Student: The target is a GNAT family acetyltransferase from Abiotrophia, or possibly one domain of it: MTITFREITSDNYSQVLNLKITPEQEAAKFVSPVVRSLADAWFYREEGITYPKAIYSDEDLVGFIMYELDPEEQHVFVWRFLIDQAFQGRGYGRQTIEAVVEMAKQQTQMTKVVADYVDGNEPMKKILLGLGFEETGFDQAINEHIMVYQL

The starting nanobody, numbered sequentially along its chain, is: QVQLQESGGGLVQAGGSLRLSCAASGNTSSIVRMGWYRQAPGKERELVAGIFRHGSTNYADSVKGRFTISRDNAKNTVYLQMNSLKPEDTAVYYCAVEFRSAYGGLLDFTYWGQGTQVTVSS

Predicted structure:
Amino acid sequence: MTITFREITSDNYSQVLNLKITPEQEAAKFVSPVVRSLADAWFYREEGITYPKAIYSDEDLVGFIMYELDPEEQHVFVWRFLIDQAFQGRGYGRQTIEAVVEMAKQQTQMTKVVADYVDGNEPMKKILLGLGFEETGFDQAINEHIMVYQL
Amino acid sequence: QVQLQESGGGLVQAGGSLRLSCAASGNTSSIVRMGWYRQAPGKERELVAGIFRHGSTNYADSVKGRFTISRDNAKNTVYLQMNSLKPEDTAVYYCAVEFRSAYGGLLDFTYWGQGTQVTVSS
């Protein structure tokens, strides 16, 4: 079982747009819907640092991630991340963050991985702490905990 | 967290000009948009102008051609140049920022400054 990040193409476009978190997670507003994240990625496309990707476990589409490769801040930033409700509870979320950390190690200029999560998102908190991320702050304006993994 | 320092308001005659500035400090790397709202007495706060981190701008129709928003990247400062001022531009002007976030829209300002008064006399 191998997590890969794939382009969003004509072959998977509709399925990626239909990825859903649980109704409880939607009500808690833990992450924007995929369609909103794609609109944001398009809007900022000229910066050249925002990467929306489909998450696959082998050949199964299991989620969506949008990250930034930011050379000025020297970080990989996990902006939006979700695992489809049908695939939650199987370790895919943890494996995805592990894959982000491994990708970041391959970037010679990056010094850290940053992942923020909305207050109350306990599954995300547990994944990040379990993988060695440390909380470095809390942003009250957006109600998010700031988590950093030093490379 | 971000700190916003507004300046440049005041009293000016109709037809005159003012330049507002807003310096952002602190955790500014999360800011994706800065801009200005205004609120006249008894009215709702309305968008005046915004500038996104990638440089795009937007303006309320009532100020197009008269107001220009700009950014000094080195100082994390945005400016609102207000020309051809009219009495109906009289309001408190608020610097506002939108943060990059896991949820929500890029077009929703999430934090406002204290405001600066602009008064345009006839």
């Amino acid at each position: 079982m191998t997590i890969t990040f794939r382009e969003i193409t004509s072959d998977n476009y509709s399925q990626v747009l239909n990825l859903k978190i649980t109704p409880e997670q939607e009500a808690a507003k833990f992450v924007s819907p995929v369609v909103r994240s794609l609109a944001d990625a398009w809007f900022y496309r000229e910066e050249g640092i925002t990467y929306p990707k489909a998450i696959y476990s082998d050949e199964d589409l299991v989620g969506f991630i949008m990250y930034e490769l930011d050379p000025e801040e020297q970080h990989v930033f996990v902006w939006r991340f979700l695992i489809d409700q049908a695939f939650q509870g199987r370790g895919y979320g943890r494996q995805t963050i592990e894959a982000v950390v491994e990708m970041a190690k391959q970037q010679t200029q990056m010094t850290k991985v940053v992942a923020d999560y909305v207050d109350g998102n306990e599954p995300m908190k547990k994944i990040l702490l379990g993988l060695g991320f440390e909380e470095t702050g809390f942003d009250q304006a957006i109600n998010e905990h700031i988590m950093v993994y030093q490379l | 967290q971000v700190q916003l320092q507004e300046s440049g308001g005041g009293l000016v005659q109709a037809g005159g000009s003012l330049r507002l500035s807003c310096a952002a400090s602190g955790n500014t790397s999360s800011i994706v948009r800065m801009g200005w709202y205004r609120q006249a007495p008894g009215k709702e706060r309305e968008l005046v102008a915004g500038i996104f981190r990638h440089g795009s701008t937007n303006y309320a129709d009532s100020v197009k051609g008269r107001f220009t928003i700009s950014r000094d990247n080195a100082k994390n400062t945005v400016y609102l140049q207000m020309n051809s001022l009219k009495p109906e531009d009289t309001a408190v002007y608020y610097c506002a920022v939108e943060f990059r976030s896991a949820y929500g829209g890029l077009l929703d300002f999430t934090y406002w400054g204290q405001g600066t008064q602009v008064t345009v006399s006839s």

Tutor: Every structure and binding outcome here comes from computation, not from measurement.

Student: What happens with N27→V in CDR1, plus F99→W, S101→L and Y103→F in CDR3?

Tutor: This variant is predicted to bind far worse, so the starting design remains our template, the best so far. There, F99 lies against the target's A141 and I142, S101 makes backbone hydrogen bonds to its W79 and R80, and Y103 rests on its K29, V31 and S32. The variant has no reliable pose, and no single replacement can be blamed.

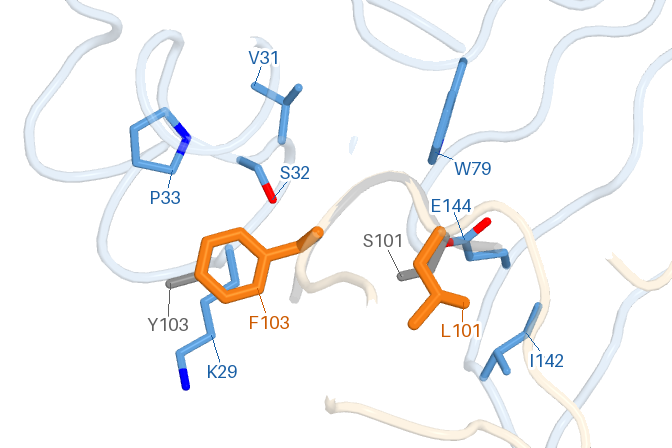
Y103→F and S101→L near target K29, V31, S32, W79 and I142, with old side chains gray, new ones orange and target residues blue. Dashes in these pictures mark polar contacts in a single prediction; the text counts only contacts that most of the models share.

Student: And S56→R in CDR2?

Tutor: It is predicted to be tolerated, without displacing the template. Serine has no lasting contact, whereas arginine forms a salt bridge with target E46. The binder's L106 loses its packing on target Y44, which may offset that gain.

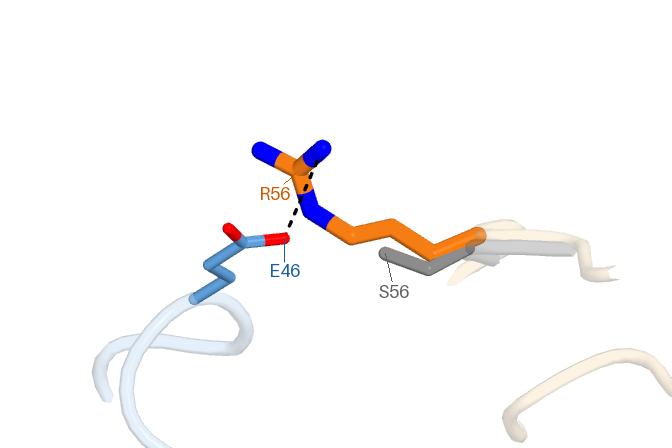
S56→R beside target E46, with the old binder laid onto the new pose.

Student: How about S29→K in CDR1, with S101→A, Y103→D and G105→P?

Tutor: These are expected to reduce affinity sharply, and none is kept. The model cannot place the binder with confidence. Aspartate removes Y103's packing ring and proline restricts the backbone, so either could disturb CDR3.

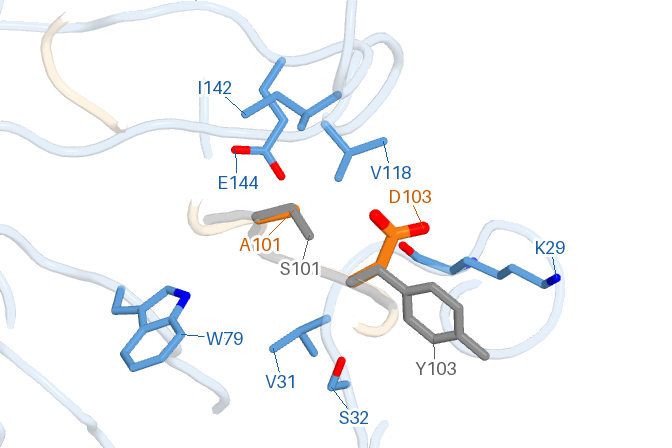
Y103→D and S101→A near target K29, V31, S32, W79 and I142.

Student: What does S29→A do alone?

Tutor: Predicted affinity is essentially unchanged, and the template stays. Neither side chain holds on to the target, so the hydroxyl appears dispensable.

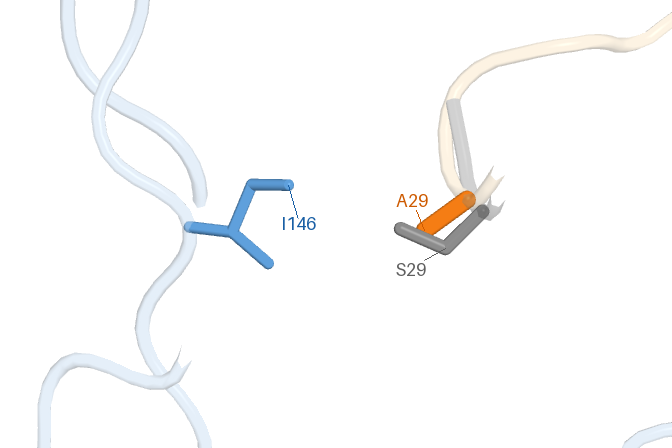
S29→A near target I146, with the old binder laid onto the new pose.

Student: And S29→N?

Tutor: It is predicted to be neutral and is not adopted. Asparagine only grazes target D116 and I146, while the binder's L106 slips off target Y44. Position 29 seems peripheral.

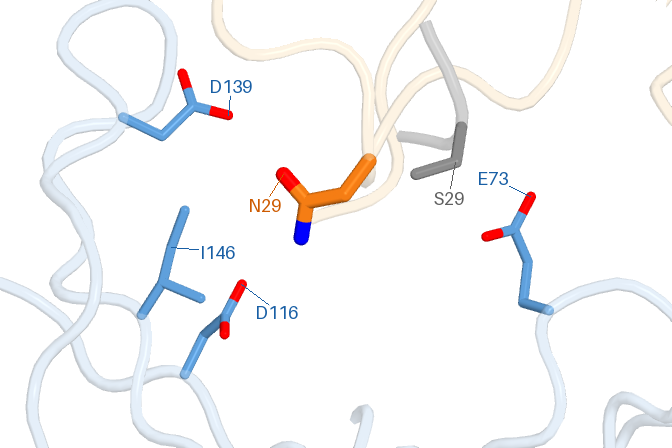
S29→N near target E73, D116, D139 and I146.

Student: What about R100→Q, S101→R, Y103→F and L106→I?

Tutor: The modelled interaction gets much weaker, so we keep the template. Its R100 pairs with target E68 and lies against F77 and W79, while its L106 packs on target D40, Y44 and W79. Glutamine cannot form that salt bridge, but without a dependable pose the cause remains uncertain.

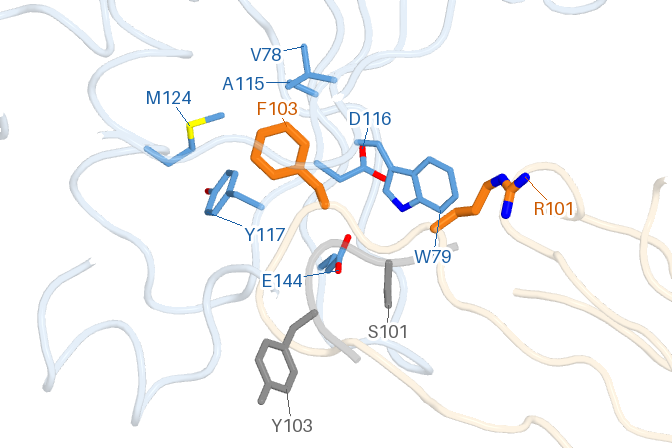
Y103→F and S101→R near target W79, D116 and E144, with the variant laid onto the earlier design's pose.

Student: Suppose CDR3 takes S101→H, G105→Y, L107→I and T110→F?

Tutor: That is expected to be a weaker binder, and it is set aside. No trustworthy pose emerges. Template residues L107 and T110 have no stable contacts, and G105 just brushes target R36. Larger side chains at 101 and 105 might crowd the loop.

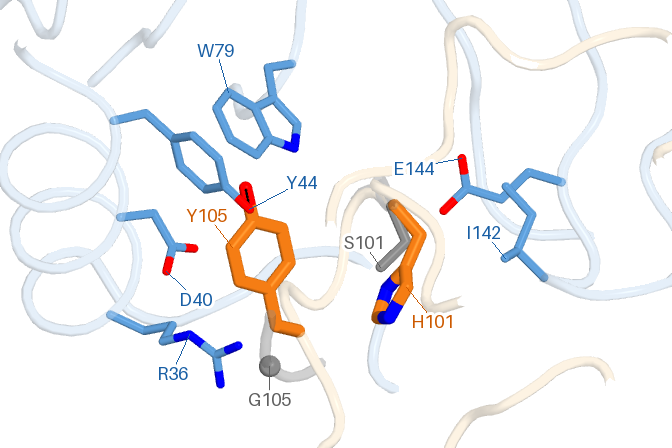
S101→H and G105→Y near target R36, D40, Y44, W79 and I142.

Student: And F52→L in CDR2, with R100→G, Y103→M and G104→E?

Tutor: The combination is predicted to be severely damaging and is dropped. It alters F52, which packs on target F43, and G104, whose backbone bonds to target S32, and it removes R100's side chain. The pose is too uncertain to show which matters.

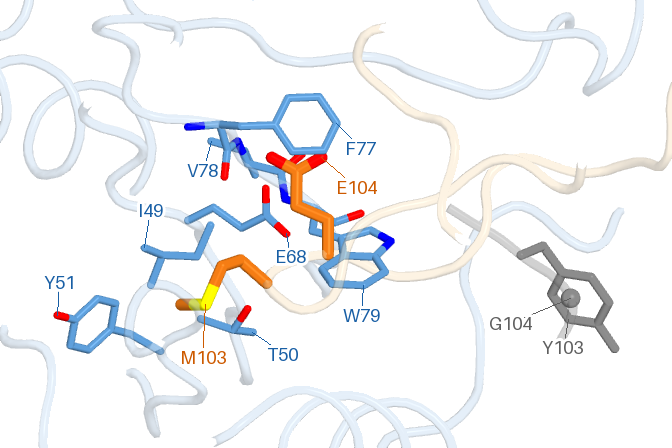
Y103→M and G104→E near target E68, F77 and W79, with the variant laid onto the earlier design's pose.

Student: What comes of V32→L in CDR1, R53→K in CDR2, and G104→Y and L106→I in CDR3?

Tutor: Together they are expected to enhance affinity, and this becomes the template. The longer L32 reaches target W79 as well as Y44. K53 trades arginine's salt bridges with target E47 and E68 for one with E73. Y104 packs on target I142, its backbone now bonding to R80 instead of S32. I106 packs on target D40, F43 and Y44, with backbone bonds to R36 and D40.

The binder's F52, H54 and S56 also gain contacts with target E47, though its F99 leaves A141 and I142. Fuller hydrophobic packing may help, but the credit belongs to the set.

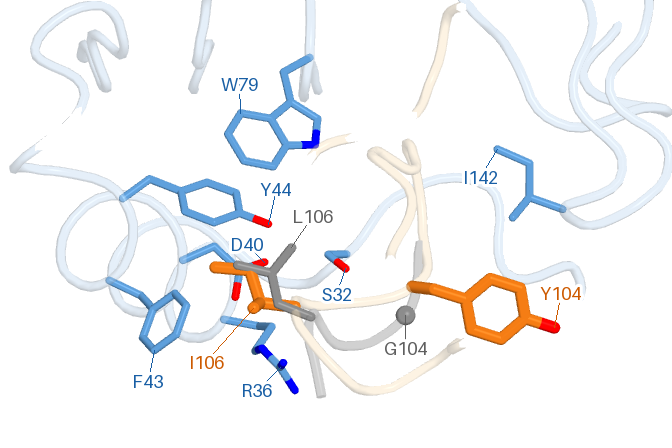
L106→I and G104→Y among target S32, R36, D40, F43, Y44, W79 and I142.

Student: On that template, what does F52→Q do?

Tutor: It is predicted to be tolerated, but phenylalanine stays. Glutamine keeps the packing on target Y44 and E47 and loses F43. The binder's Y111 picks up target D139 and A141, perhaps compensating.

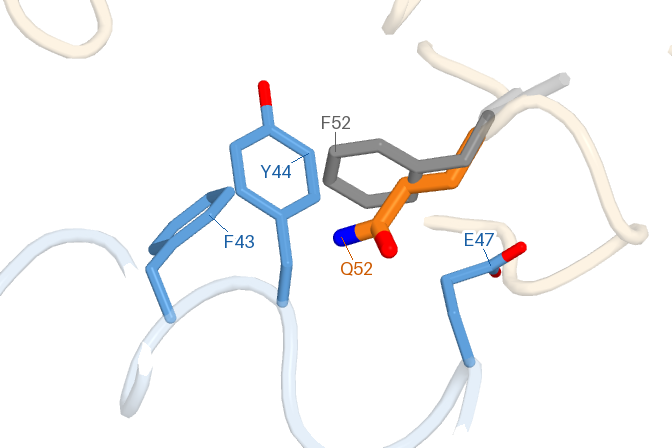
F52→Q beside target F43, Y44 and E47.

Student: And S56→R in this setting?

Tutor: The modelled interaction is about as strong as before, so the template stands. Serine's hydrogen bonds to target E47 give way to salt bridges with E46 and E47. One polar attachment replaces another, and exposed salt bridges often add little because water competes for the charges.

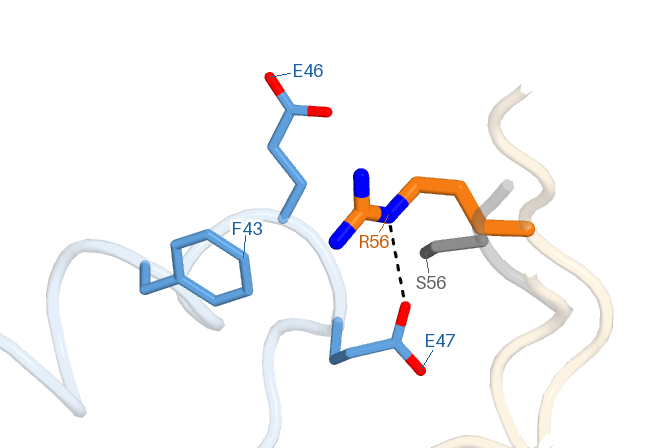
S56→R beside target F43, E46 and E47.

Student: What about F109→Y in CDR3?

Tutor: This variant is predicted to bind better and becomes the template. The ring keeps its contact with target A141 but leaves I142, while the binder's F99 returns to both. The added hydroxyl may help the two rings settle on this target loop, though the benefit looks indirect.

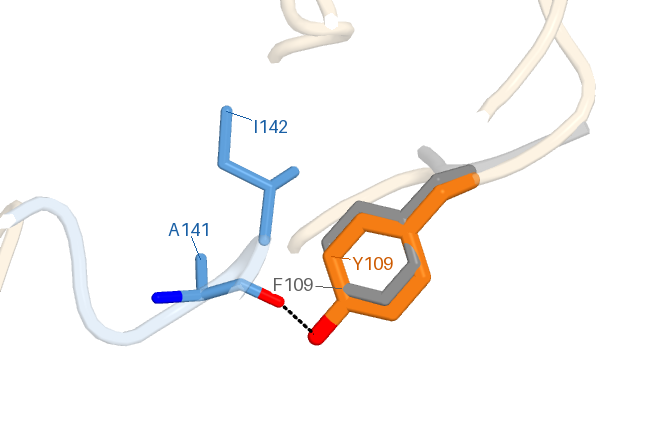
F109→Y beside target A141 and I142.

Student: How does F52→T fare?

Tutor: It is expected to reduce affinity and is not kept. Threonine hydrogen-bonds to target E47 but gives up F43 and Y44, and the binder's G55 and S56 lose their backbone bonds to E47. Since glutamine is tolerated, the trouble may be threonine's short, branched shape.

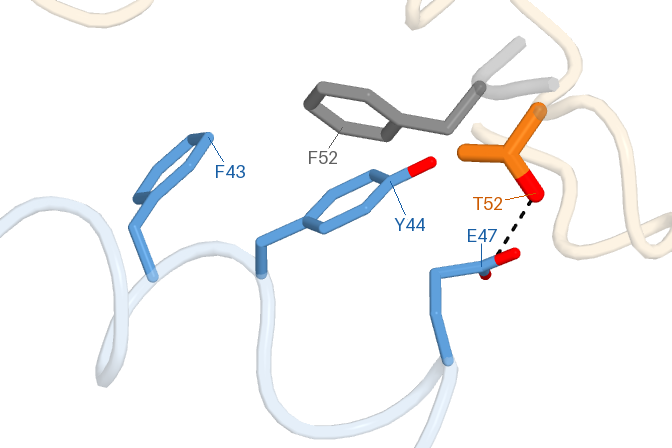
F52→T beside target F43, Y44 and E47.

Student: And N58→D, at the edge of CDR2?

Tutor: It is predicted to be advantageous and joins the template. Neither residue makes a steady contact with the target, so the contacts do not explain the gain.

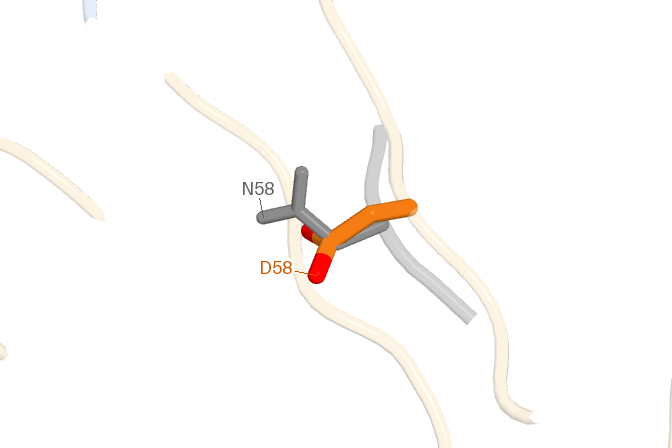
N58→D, with no target residue close enough to be drawn.

Student: What does F52→T do with D58 in place?

Tutor: The modelled interaction gets weaker, so F52 stays. Threonine retains target Y44 this time, but the binder's K53 and H54 lose backbone bonds to target E47, and K53 stops packing on E73. Both results suggest that position 52 helps seat CDR2 around E47.

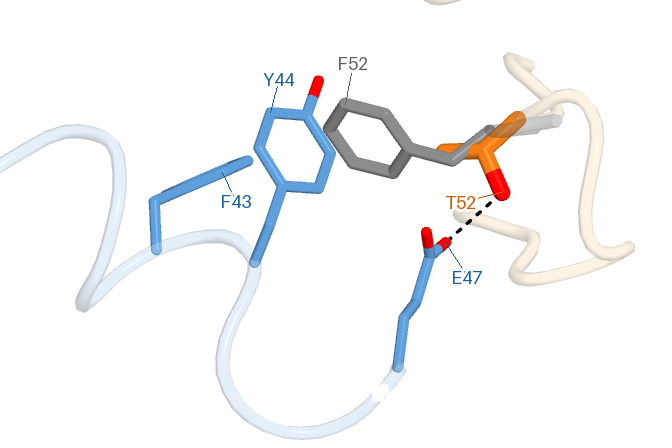
F52→T near target F43, Y44 and E47.

Student: What about S29→T, Y104→T, G105→T and Y109→S?

Tutor: This is expected to be a much weaker binder, leaving the template unchanged. T104 keeps the backbone bond to target R80 but no longer covers I142. S109 loses tyrosine's packing on target A141 and I142 and its hydrogen bond to A141's backbone. T105 gains target R36, and T29 stays marginal. Losing both rings is a plausible cause, though neither change is isolated.

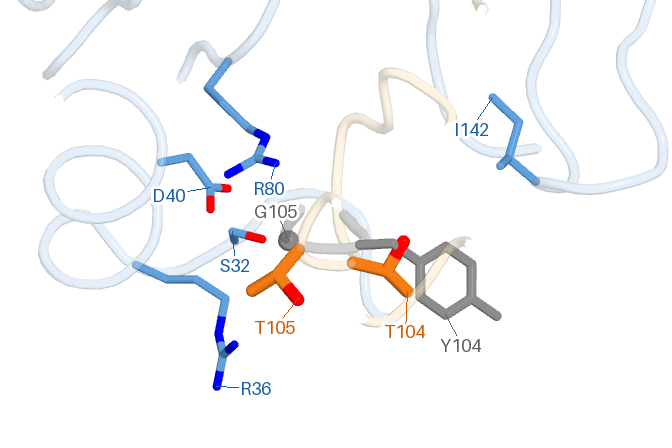
Y104→T and G105→T near target S32, R36, D40, R80 and I142.

Student: And F52→T and S56→R, with E98→D and F99→Q in CDR3?

Tutor: The variant is predicted to bind worse and is not adopted. T52 loses target F43, R56 leaves target E47 for E46, and D98 hardly reaches the target. Q99 hydrogen-bonds to target D139 but gives up A141. New polar contacts apparently fail to make up the losses, and F52→T is already unfavorable alone.

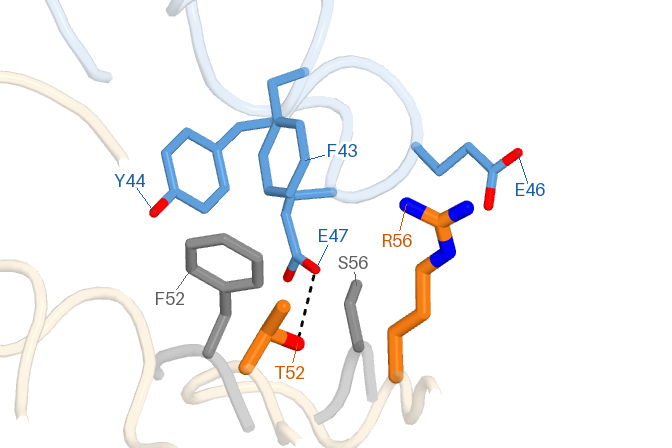
S56→R and F52→T near target F43, Y44, E46 and E47.

Student: What does L107→G do in CDR3?

Tutor: It is predicted to be damaging, so leucine stays. L107 packs on target F43 in this template, and glycine has no side chain to do so. The binder's K53 and G55 also lose backbone bonds to target E47, suggesting that this packing steadies CDR2 too.

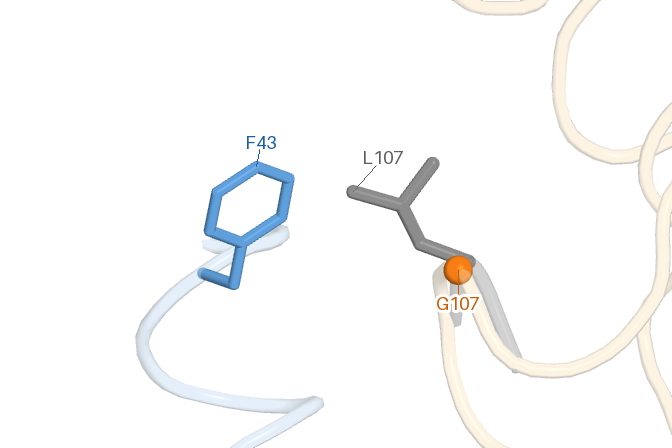
L107→G beside target F43.

Student: Which design is best overall?

Tutor: The template carrying V32→L, R53→K, N58→D, G104→Y, L106→I and F109→Y. It has a confident modelled interface and is predicted to bind far better than the start: QVQLQESGGGLVQAGGSLRLSCAASGNTSSILRMGWYRQAPGKERELVAGIFKHGSTDYADSVKGRFTISRDNAKNTVYLQMNSLKPEDTAVYYCAVEFRSAYYGILDYTYWGQGTQVTVSS

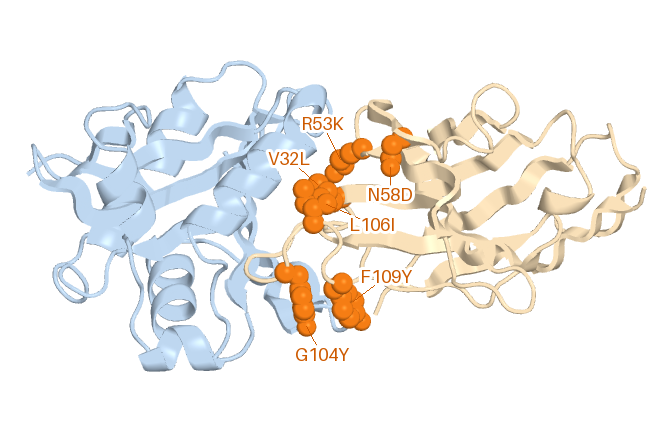
The final complex, with the target pale blue, the binder pale orange and side chains that differ from the start as orange spheres.

Student: What does this target want from a binder?

Tutor: The predictions favor hydrophobic side chains at binder positions 32, 52, 106 and 107, covering target F43, Y44 and W79, although glutamine is tolerated at 52. They also favor aromatic rings at 99, 104 and 109 around target A141 and I142, with tyrosine preferred to phenylalanine at 109.

The polar anchors are the binder's R100, K53 and D108, paired with target E68, E73 and R36 respectively, and the CDR2 backbone around target E47. Aspartate at 58 is favored for unclear reasons, while 29 and 56 accept the single replacements tried without gain.

The predictions argue against threonine at 52, glycine at 107, and shrinking both tyrosines at 104 and 109. They also favor keeping the binder's R100 to Y103 intact, with its backbone bonds to target S32, W79, R80 and E144. Every variant altering that stretch loses a reliable pose, though each carries several replacements.